# Reshaping a nanobody against a CAP domain-containing protein

The starting design is a 122-residue nanobody whose three binding loops, CDR1, CDR2 and CDR3, rest against helices of a CAP domain-containing protein from Actinomycetes. Nothing here is measured at the bench: every structure and every outcome is a computed prediction.

Target sequence, possibly one domain of the protein: MAELVNHARAEAGCPALRIDERLANAAQRHSADMAERNYFSHTSPDGASFVDRARAAGYPRPGGENIAKGQRSAEQVMESWMQSSGHRANILNCRFTALGMGLDTRGWVWTQVFGR

Starting nanobody: QVQLVESGGGSVQPGESLRLSCQASGRGSFMLRMAWYRQAPGKQRELVARINLVGKPIYGDSAWGRFTISRDNTRNTVYLQMTSLNVEDTAVYYCNGLGFSSSSRNGVAPYWGRGTQVTVSS

A model of the two together, with the target as the first chain:
Amino acid sequence: MAELVNHARAEAGCPALRIDERLANAAQRHSADMAERNYFSHTSPDGASFVDRARAAGYPRPGGENIAKGQRSAEQVMESWMQSSGHRANILNCRFTALGMGLDTRGWVWTQVFGR
Amino acid sequence: QVQLVESGGGSVQPGESLRLSCQASGRGSFMLRMAWYRQAPGKQRELVARINLVGKPIYGDSAWGRFTISRDNTRNTVYLQMTSLNVEDTAVYYCNGLGFSSSSRNGVAPYWGRGTQVTVSS
Repeated sequence: MAELVNHARAEAGCPALRIDERLANAAQRHSADMAERNYFSHTSPDGASFVDRARAAGYPRPGGENIAKGQRSAEQVMESWMQSSGHRANILNCRFTALGMGLDTRGWVWTQVFGR
Repeated sequence: QVQLVESGGGSVQPGESLRLSCQASGRGSFMLRMAWYRQAPGKQRELVARINLVGKPIYGDSAWGRFTISRDNTRNTVYLQMTSLNVEDTAVYYCNGLGFSSSSRNGVAPYWGRGTQVTVSS
């Protein structure tokens, strides 16, 4: 997944993102929570945002989040996000420096969280 | 399967214009960049123009000042507006794209269209 993100960023002239374990933990927890509690939203049922989740994982400056449901490969998810202007804007934001990914196959729920 | 299909080729007289289109279709049809190449009889295939996913173009020497590349990401389509055509522009014009591919170890792969003939003759 990170390799695909960085291919798209290179084509747009943005610097590559590094993988951050704290953002990955936040993203994985969100994917798991969406699968376990059967919802699909940036906001958890408790009212927590991606900012709240990333900071709880120790990352101080989260910048964006993309989610997807149902795609069975990283390439399919990237295709869908790049077709959407809102999702694409996060991926191509040159000010982001860090990335975390999460996937839960109980619902095929994908989360990516970006950091400044 | 991703397919690139060119259209808009044909025969014209010197000084006239043509607009080529190439549409990417099928699963994985979003393109990170798209390009037009051409090959005249007896010559090597050469870059005419390339455009990245944010719309920034690069032009080959043959296109300078006469051709404009553009893309519509919502339709996965690239266009080549050719003006002031001359006999040296006679060639097969090929669409090229770089897209996501689960079959490639790097997750990206090049795709080529079959080409469309452009003929400029008086």

Residues are numbered sequentially along each chain, not by an antibody scheme. In CDR1, Phe30 lies against the target's Met82 and Gln83 and makes a backbone hydrogen bond to its Glu79, while Leu32 meets its Ala8 and Arg33 forms a salt bridge with its Glu11. In CDR2, Asn52 hydrogen-bonds to that glutamate's backbone, and Leu53 and Val54 sit around the target's Ala12. In CDR3, Phe100 covers the target's Leu4, Glu75, Met78 and Met82, with Asn106 and Val108 at its His7.

Each design is made from, and compared with, the best so far, called the parent.

## 1. Positions 30, 102 and 107

Changing Phe30 to Leu, Ser102 to Gly and Gly107 to Asn gives a large predicted loss. No reliable pose emerges, so the new contacts are unknown. The substitutions remove a ring from the target's Met82 and Gln83 and a small side chain from its Glu75, and may alter CDR3's flexibility. Their effects cannot be separated, and the parent stays.

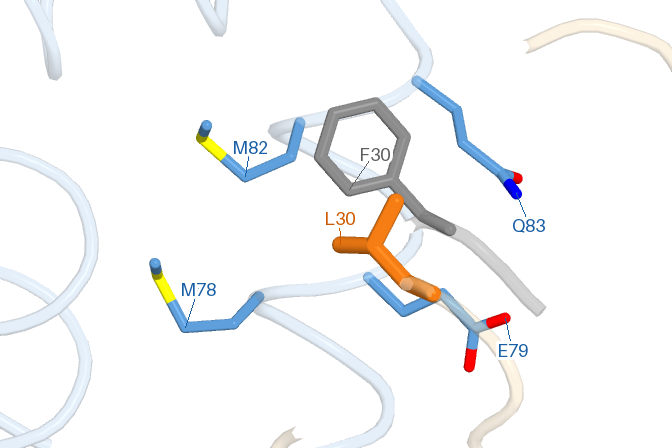
Phe30 to Leu near the target's Glu79, Met82 and Gln83, with the old side chain gray, the new one orange and target residues blue. Only one of the repeated predictions is pictured each time, with dashes for its possible hydrogen bonds; only those that persist from model to model count as bonds in the text.

## 2. Positions 28 and 100

Gly28 to Phe together with Phe100 to Tyr brings a predicted gain. Where glycine only grazes the target's Glu79, Phe28 spreads across its Glu75, Gln76 and Glu79. Such long polar side chains offer carbon stems on which a ring can rest. Tyr100 keeps contact with the target's Leu4 and Met78 and adds a hydrogen bond to the Leu4 backbone, while Phe30 now reaches the target's Arg88. Either substitution could be responsible, and both pass into the new parent.

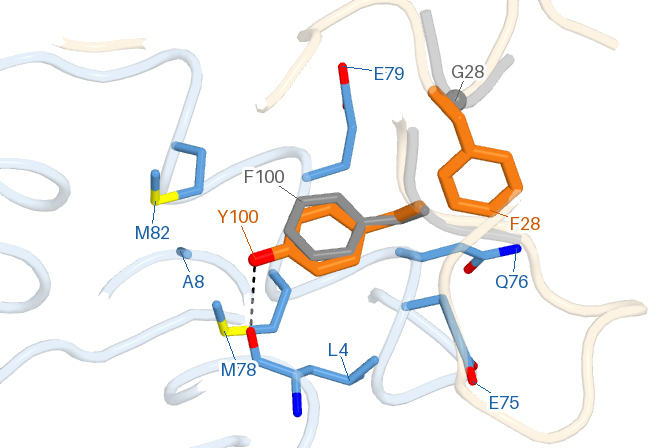
Gly28 to Phe and Phe100 to Tyr, with the target's Leu4, Glu75, Gln76, Met78 and Glu79.

## 3. Positions 32, 102 and 107

A predicted loss follows from Leu32 to Asp, Ser102 to Tyr and Gly107 to Glu. Leu32's packing against the target's His7 and Ala8 disappears, and neither new acid finds a steady partner. Tyr102 reaches the target's Leu4, Met78, Glu79 and Met82, but the pose shifts and Phe28 leaves its Glu75 and Gln76. Adding negative charge near an acidic surface may contribute.

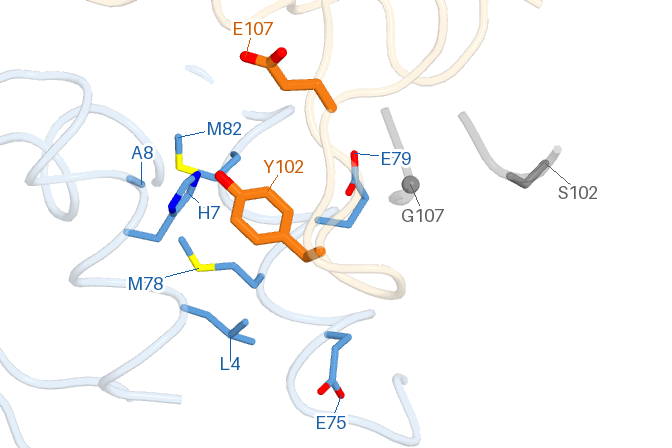
Ser102 to Tyr and Gly107 to Glu near the target's Leu4, Glu75, Met78 and Met82, with the old binder laid onto the new pose.

## 4. Position 98

Leu98 to Tyr, in CDR3, produces a large predicted loss. The leucine only brushes the target's Glu11, and the tyrosine design has no dependable pose. So slight a contact does not explain the result, and this parent keeps Leu98.

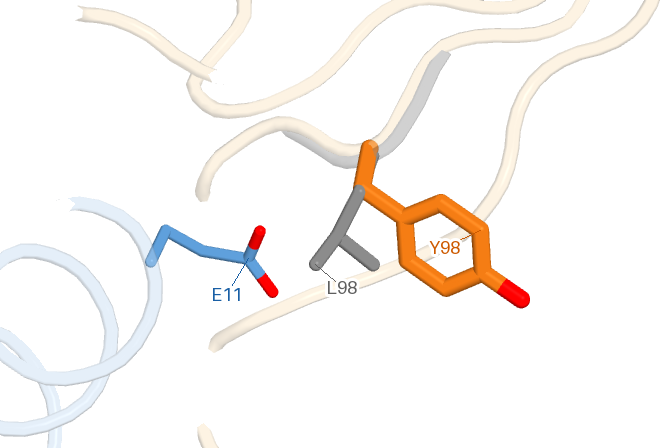
Leu98 to Tyr beside the target's Glu11, with the variant laid onto the parent's pose.

## 5. Position 53

With Leu53 to Val, the outcome is a predicted gain. The shorter CDR2 side chain gives up the target's Ala8 but retains its Glu11, Ala12 and Leu92. The hydrogen bond from Ser29 to the target's Gln83 gives way to one from the backbone of framework residue Asn73. A compact hydrophobic group may let the nanobody settle more comfortably, and this design becomes the parent.

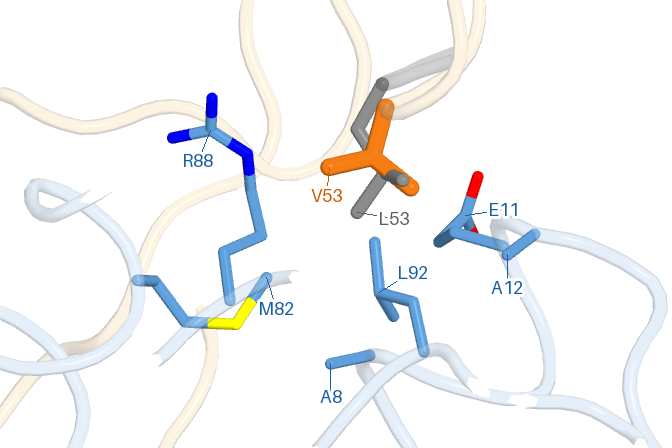
Leu53 to Val among the target's Ala8, Glu11, Ala12 and Leu92.

## 6. Positions 28 and 98

Pairing Phe28 to Lys with Leu98 to Arg leads to a large predicted loss. Both form salt bridges, Lys28 with the target's Glu79 and Arg98 with its Glu11. However, position 28 no longer covers the target's Glu75 and Gln76, and Phe30 loses its packing against Glu79. Exposed charges are already well served by water, so the bridges may not repay the lost packing.

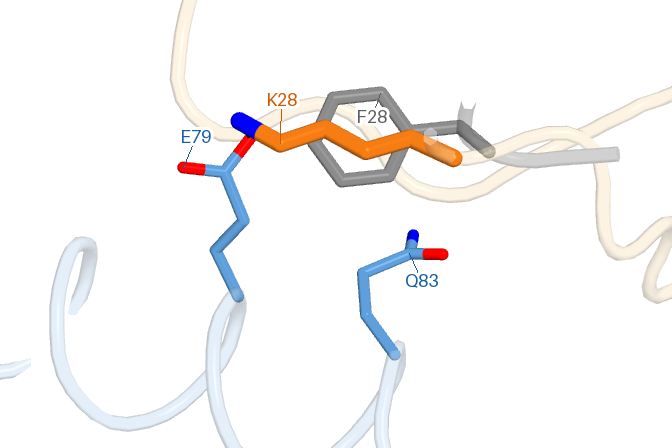
Phe28 to Lys near the target's Glu79 and Gln83, with the old binder laid onto the new pose.

## 7. Position 100

Substituting Tyr100 to Asn results in a large predicted loss, with no trustworthy pose. In the parent, the tyrosine lies against the target's Leu4, Met78 and Glu79 and hydrogen-bonds to the Leu4 backbone. Asparagine can form hydrogen bonds too, but is probably too short and polar to cover this largely hydrophobic patch.

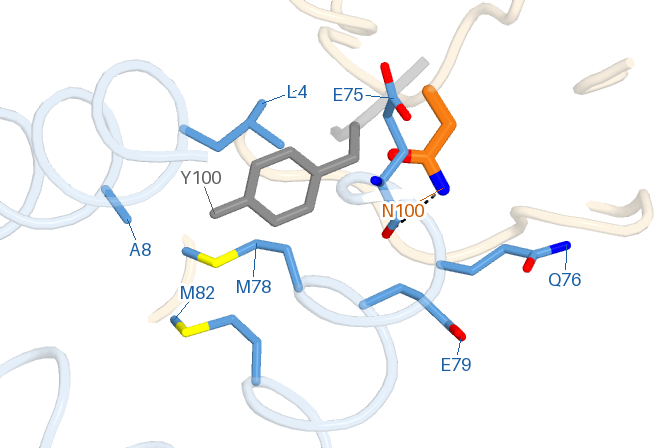
Tyr100 to Asn near the target's Leu4, Met78 and Glu79.

## 8. Position 100

For Tyr100 to Lys, the predicted loss is large, and the complex has no convincing arrangement. Lysine has length, and a charge that could suit nearby glutamates, but no flat face to lay against the target's Leu4 and Met78. Reach alone seems unable to replace the ring.

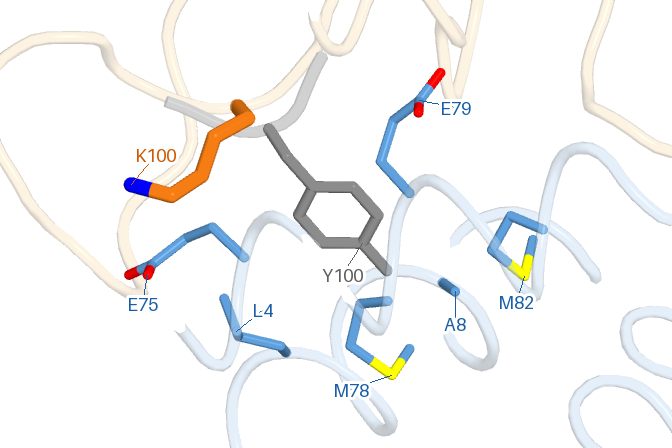
Tyr100 to Lys near the target's Leu4, Met78 and Glu79, with the variant laid onto the parent's pose.

## 9. Positions 28, 100 and 102

Phe28 to Trp, Tyr100 to Val and Ser102 to Thr add up to a large predicted loss. The pose is too uncertain to read. Valine is hydrophobic but lacks the ring and hydroxyl that meet the target's Leu4. That is a plausible cause, though the bulkier Trp28 or the threonine may share it.

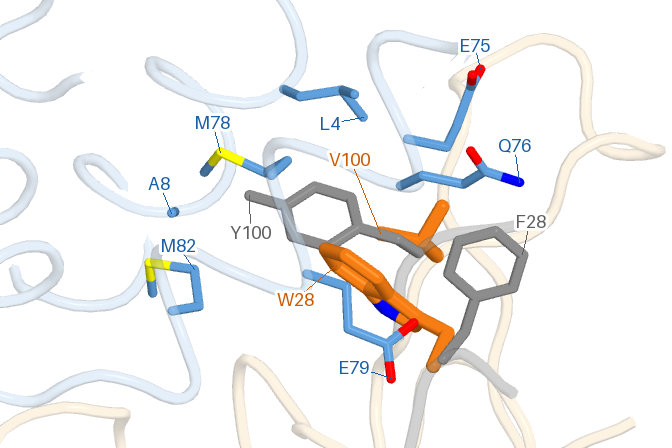
Phe28 to Trp and Tyr100 to Val, with the target's Leu4, Glu75, Gln76, Met78 and Glu79.

## 10. Positions 29, 98 and 106

Combining Ser29 to Ala, Leu98 to Tyr and Asn106 to Arg yields a predicted gain. Ala29 and Arg106 keep their predecessors' hydrogen bonds to the target's Glu79 and His7, respectively. These use the nanobody's backbone, so they can survive a change of side chain. Tyr98 only skims the target's His7 and Glu11.

The contacts do not explain the gain. Tyr98 alone is a large predicted loss in design 4, so its effect apparently depends on the surrounding sequence. All three substitutions join the parent.

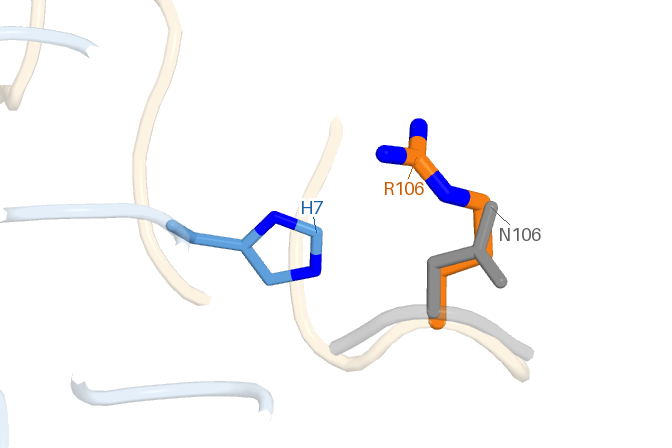
Asn106 to Arg beside the target's His7.

## 11. Positions 28 and 53

The design with Phe28 to Leu and Val53 to Phe shows a large predicted loss. Leu28 touches the same target residues as the ring did. Phe53 spreads to the target's Ala8, Met82 and Arg88 but leaves its Ala12. Meanwhile Phe30 loses the target's Arg88, Leu32 its Glu11 and Val54 its Ala12. The larger side chain may displace its neighbours, though Leu28 could also matter.

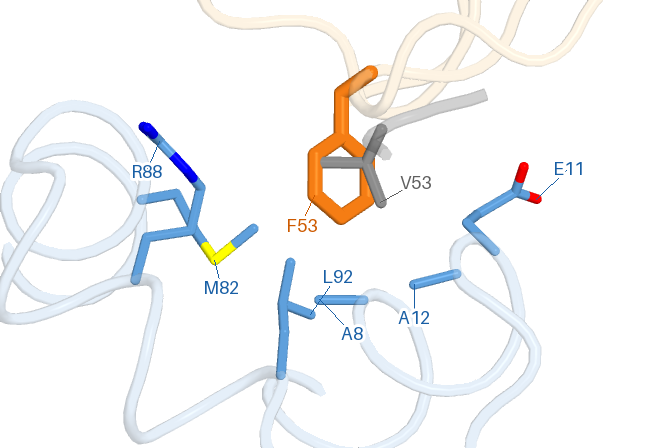
Val53 to Phe among the target's Ala8, Glu11, Ala12, Met82, Arg88 and Leu92.

## 12. Positions 29, 52 and 54

Ala29 to Tyr, Asn52 to Val and Val54 to Ile cause a large predicted loss and leave the pose unresolved. Valine's side chain cannot make Asn52's hydrogen bond to the backbone of the target's Glu11. The other two add bulk near its Glu79 and Ala12, and any of the three could be responsible.

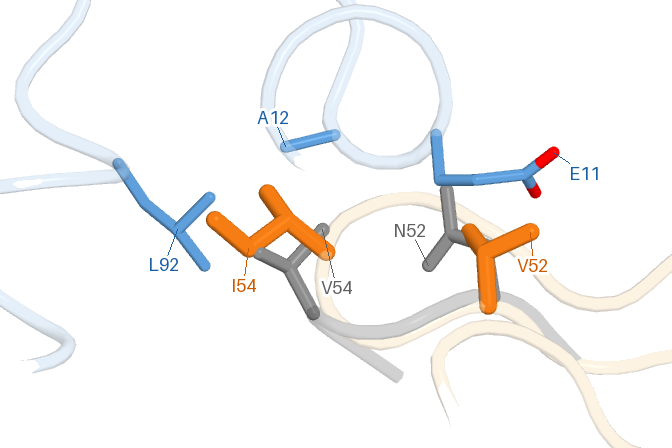
Asn52 to Val and Val54 to Ile near the target's Glu11, Ala12 and Leu92, with the variant laid onto the parent's pose.

## 13. Position 30

On its own, Phe30 to Leu incurs a large predicted loss. Leucine keeps the backbone hydrogen bond and still meets the target's Glu79, Met82 and Gln83, but misses its Arg88. Val53 also leaves the target's Glu11, Ala12 and Leu92 for its Met82. The ring therefore seems both to cover its own patch and to help hold CDR2 in place.

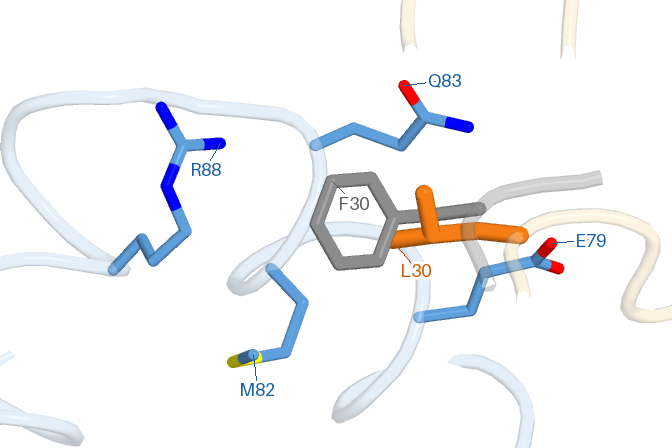
Phe30 to Leu against the target's Glu79, Met82, Gln83 and Arg88.

## 14. Positions 53, 98 and 100

A large predicted loss accompanies Val53 to Ile, Tyr98 to Lys and Tyr100 to Trp. Ile53 gains a backbone hydrogen bond with the target's Ala12, and Lys98 a salt bridge with its Glu11. Trp100 covers the hydrophobic patch without bonding to the target's Leu4 backbone. The pose shifts, taking Phe28 off the target's Glu75 and Gln76 and breaking Ala29's bond to its Glu79. The new polar contacts apparently cannot compensate.

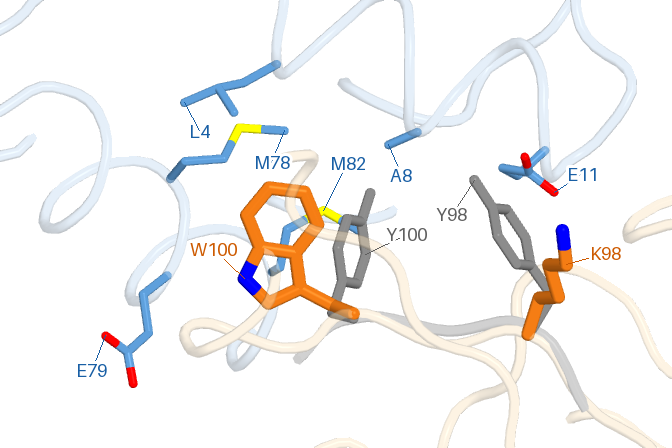
Tyr98 to Lys and Tyr100 to Trp near the target's Leu4, Glu11, Met78 and Met82, with the old binder laid onto the new pose.

## 15. Positions 30 and 100

Phe30 to Leu with Tyr100 to Phe registers a large predicted loss. Phe100 retains the packing and adds the target's Met82, but has no hydroxyl for its Leu4 backbone. As in design 13, position 30 misses the target's Arg88 and Val53 loses its usual partners. Because Leu30 alone brings a large loss, this design cannot reveal the hydroxyl's worth.

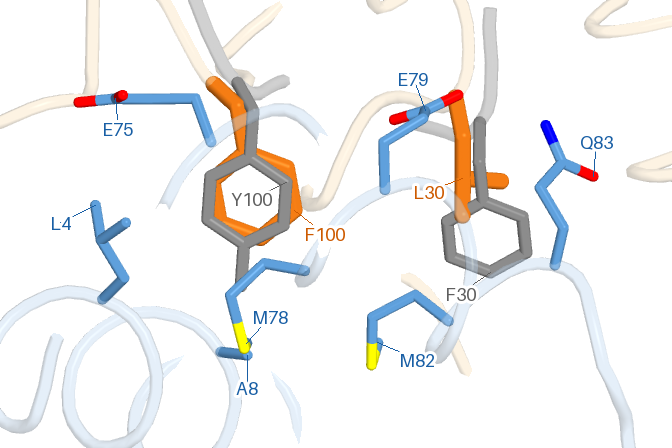
Phe30 to Leu and Tyr100 to Phe, with the target's Leu4, Met78, Glu79, Met82 and Gln83.

## 16. Position 102

Ser102 to Thr leaves the prediction essentially unchanged. The extra methyl group turns a glancing touch on the target's Glu75 into packing, which seems to count for little. The parent keeps its serine.

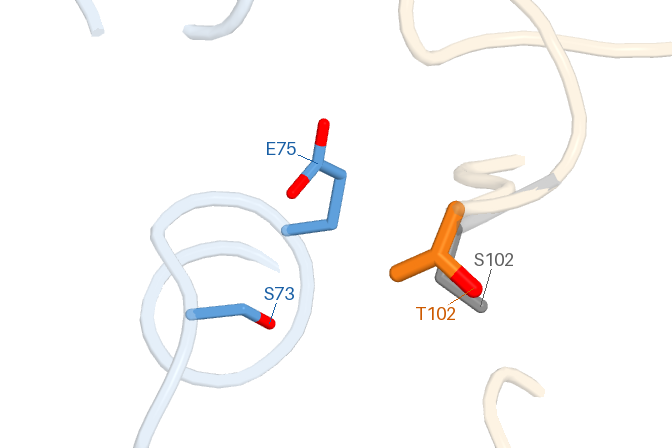
Ser102 to Thr near the target's Ser73 and Glu75.

## 17. Position 108

From Val108 to Pro comes a large predicted loss. Valine rests against the target's His7, whereas proline hardly reaches it. The whole pose moves, with Phe28 leaving the target's Glu75 and Gln76 and Ala29 losing its bond to Glu79. Proline restricts the backbone, so it may reshape CDR3 as well as weaken one contact.

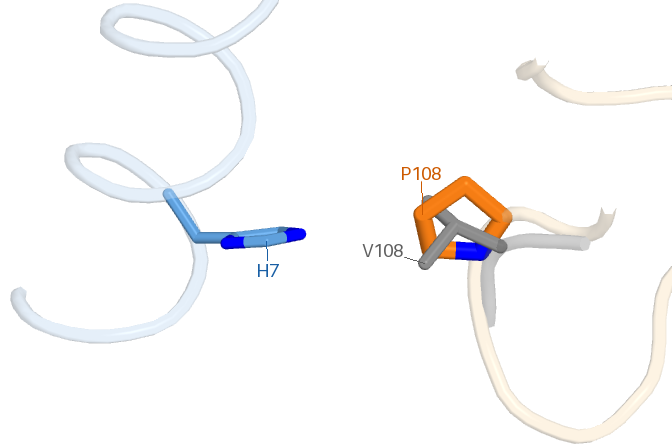
Val108 to Pro beside the target's His7, with the old binder laid onto the new pose.

## 18. Position 28

Changing Phe28 to Val carries a large predicted loss. Valine still touches the target's Glu75, Gln76 and Glu79, but elsewhere Phe30 loses the target's Arg88, Val54 its Ala12 and Tyr100 its Glu79. The broad ring may steady the whole interface in a way that a smaller group with the same neighbours cannot.

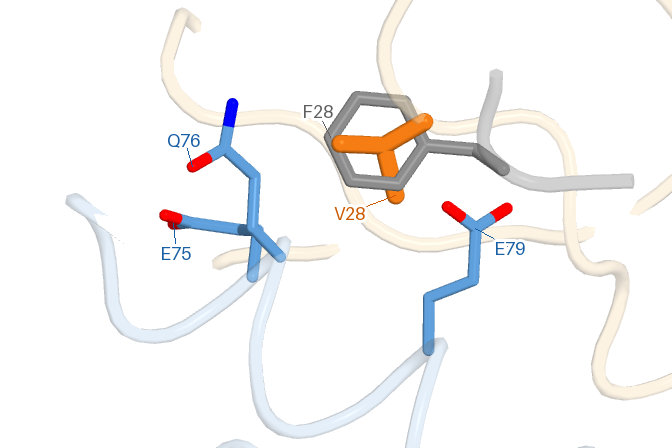
Phe28 to Val against the target's Glu75, Gln76 and Glu79.

## 19. Positions 32, 100 and 102

Leu32 to Arg, Tyr100 to Trp and Ser102 to Leu give a large predicted loss, with no credible pose. Arginine puts a long, charged group where leucine fits against the target's His7, Ala8 and Glu11, and tryptophan removes the hydroxyl near its Leu4. All three side chains grow, so crowding is possible, but none can be singled out.

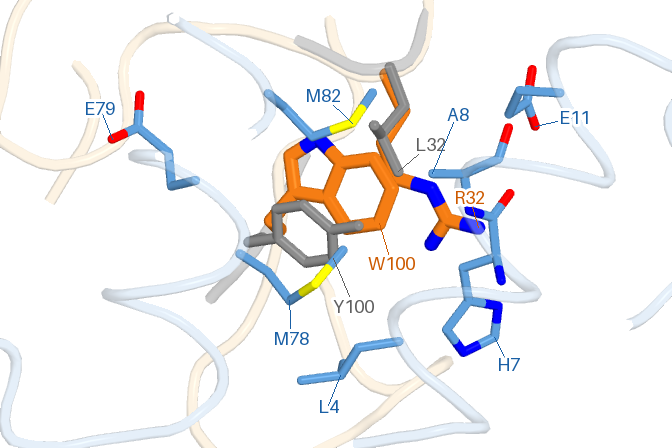
Leu32 to Arg and Tyr100 to Trp near the target's Leu4, His7, Ala8, Glu11 and Met78, with the variant laid onto the parent's pose.

## What the target wants

The best overall is design 10, a large predicted gain over the start with a confidently modelled interface. It carries Gly28 to Phe, Ser29 to Ala, Leu53 to Val, Leu98 to Tyr, Phe100 to Tyr and Asn106 to Arg.

Final nanobody: QVQLVESGGGSVQPGESLRLSCQASGRFAFMLRMAWYRQAPGKQRELVARINVVGKPIYGDSAWGRFTISRDNTRNTVYLQMTSLNVEDTAVYYCNGYGYSSSSRRGVAPYWGRGTQVTVSS

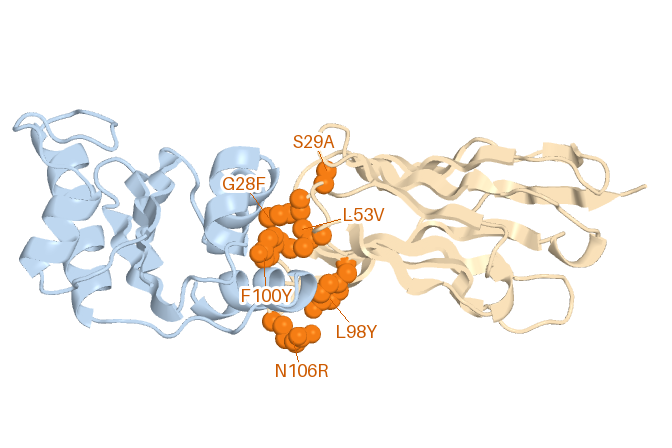
The whole final complex, with the target pale blue, the binder pale orange and side chains that differ from the start as orange spheres.

The predictions favor three aromatic anchors. Phe28 lies across the target's Glu75, Gln76 and Glu79, Phe30 spans its Met82, Gln83 and Arg88, and Tyr100 covers its Leu4 and Met78. Each suffers a large predicted loss when replaced alone by the non-aromatic residues tried, though the value of tyrosine's hydroxyl is never isolated.

Around these, the predictions favor modest hydrophobic side chains: valine at 53 near the target's Ala12 and Leu92, and valine at 108 against its His7. The best design also retains Leu32 and Val54, the Arg33 salt bridge and Asn52 hydrogen bond at the target's Glu11, and backbone hydrogen bonds from positions 29, 30 and 106, although their separate contributions are untested. Position 102 accepts serine or threonine.

The predictions argue against shrinking the anchors, placing proline at 108, or trading packing for salt bridges to the target's glutamates. Added bulk at 53 also looks unpromising, though it is only tried alongside other substitutions. New contacts are a poor bargain in these models when they pull the three loops out of their shared pose.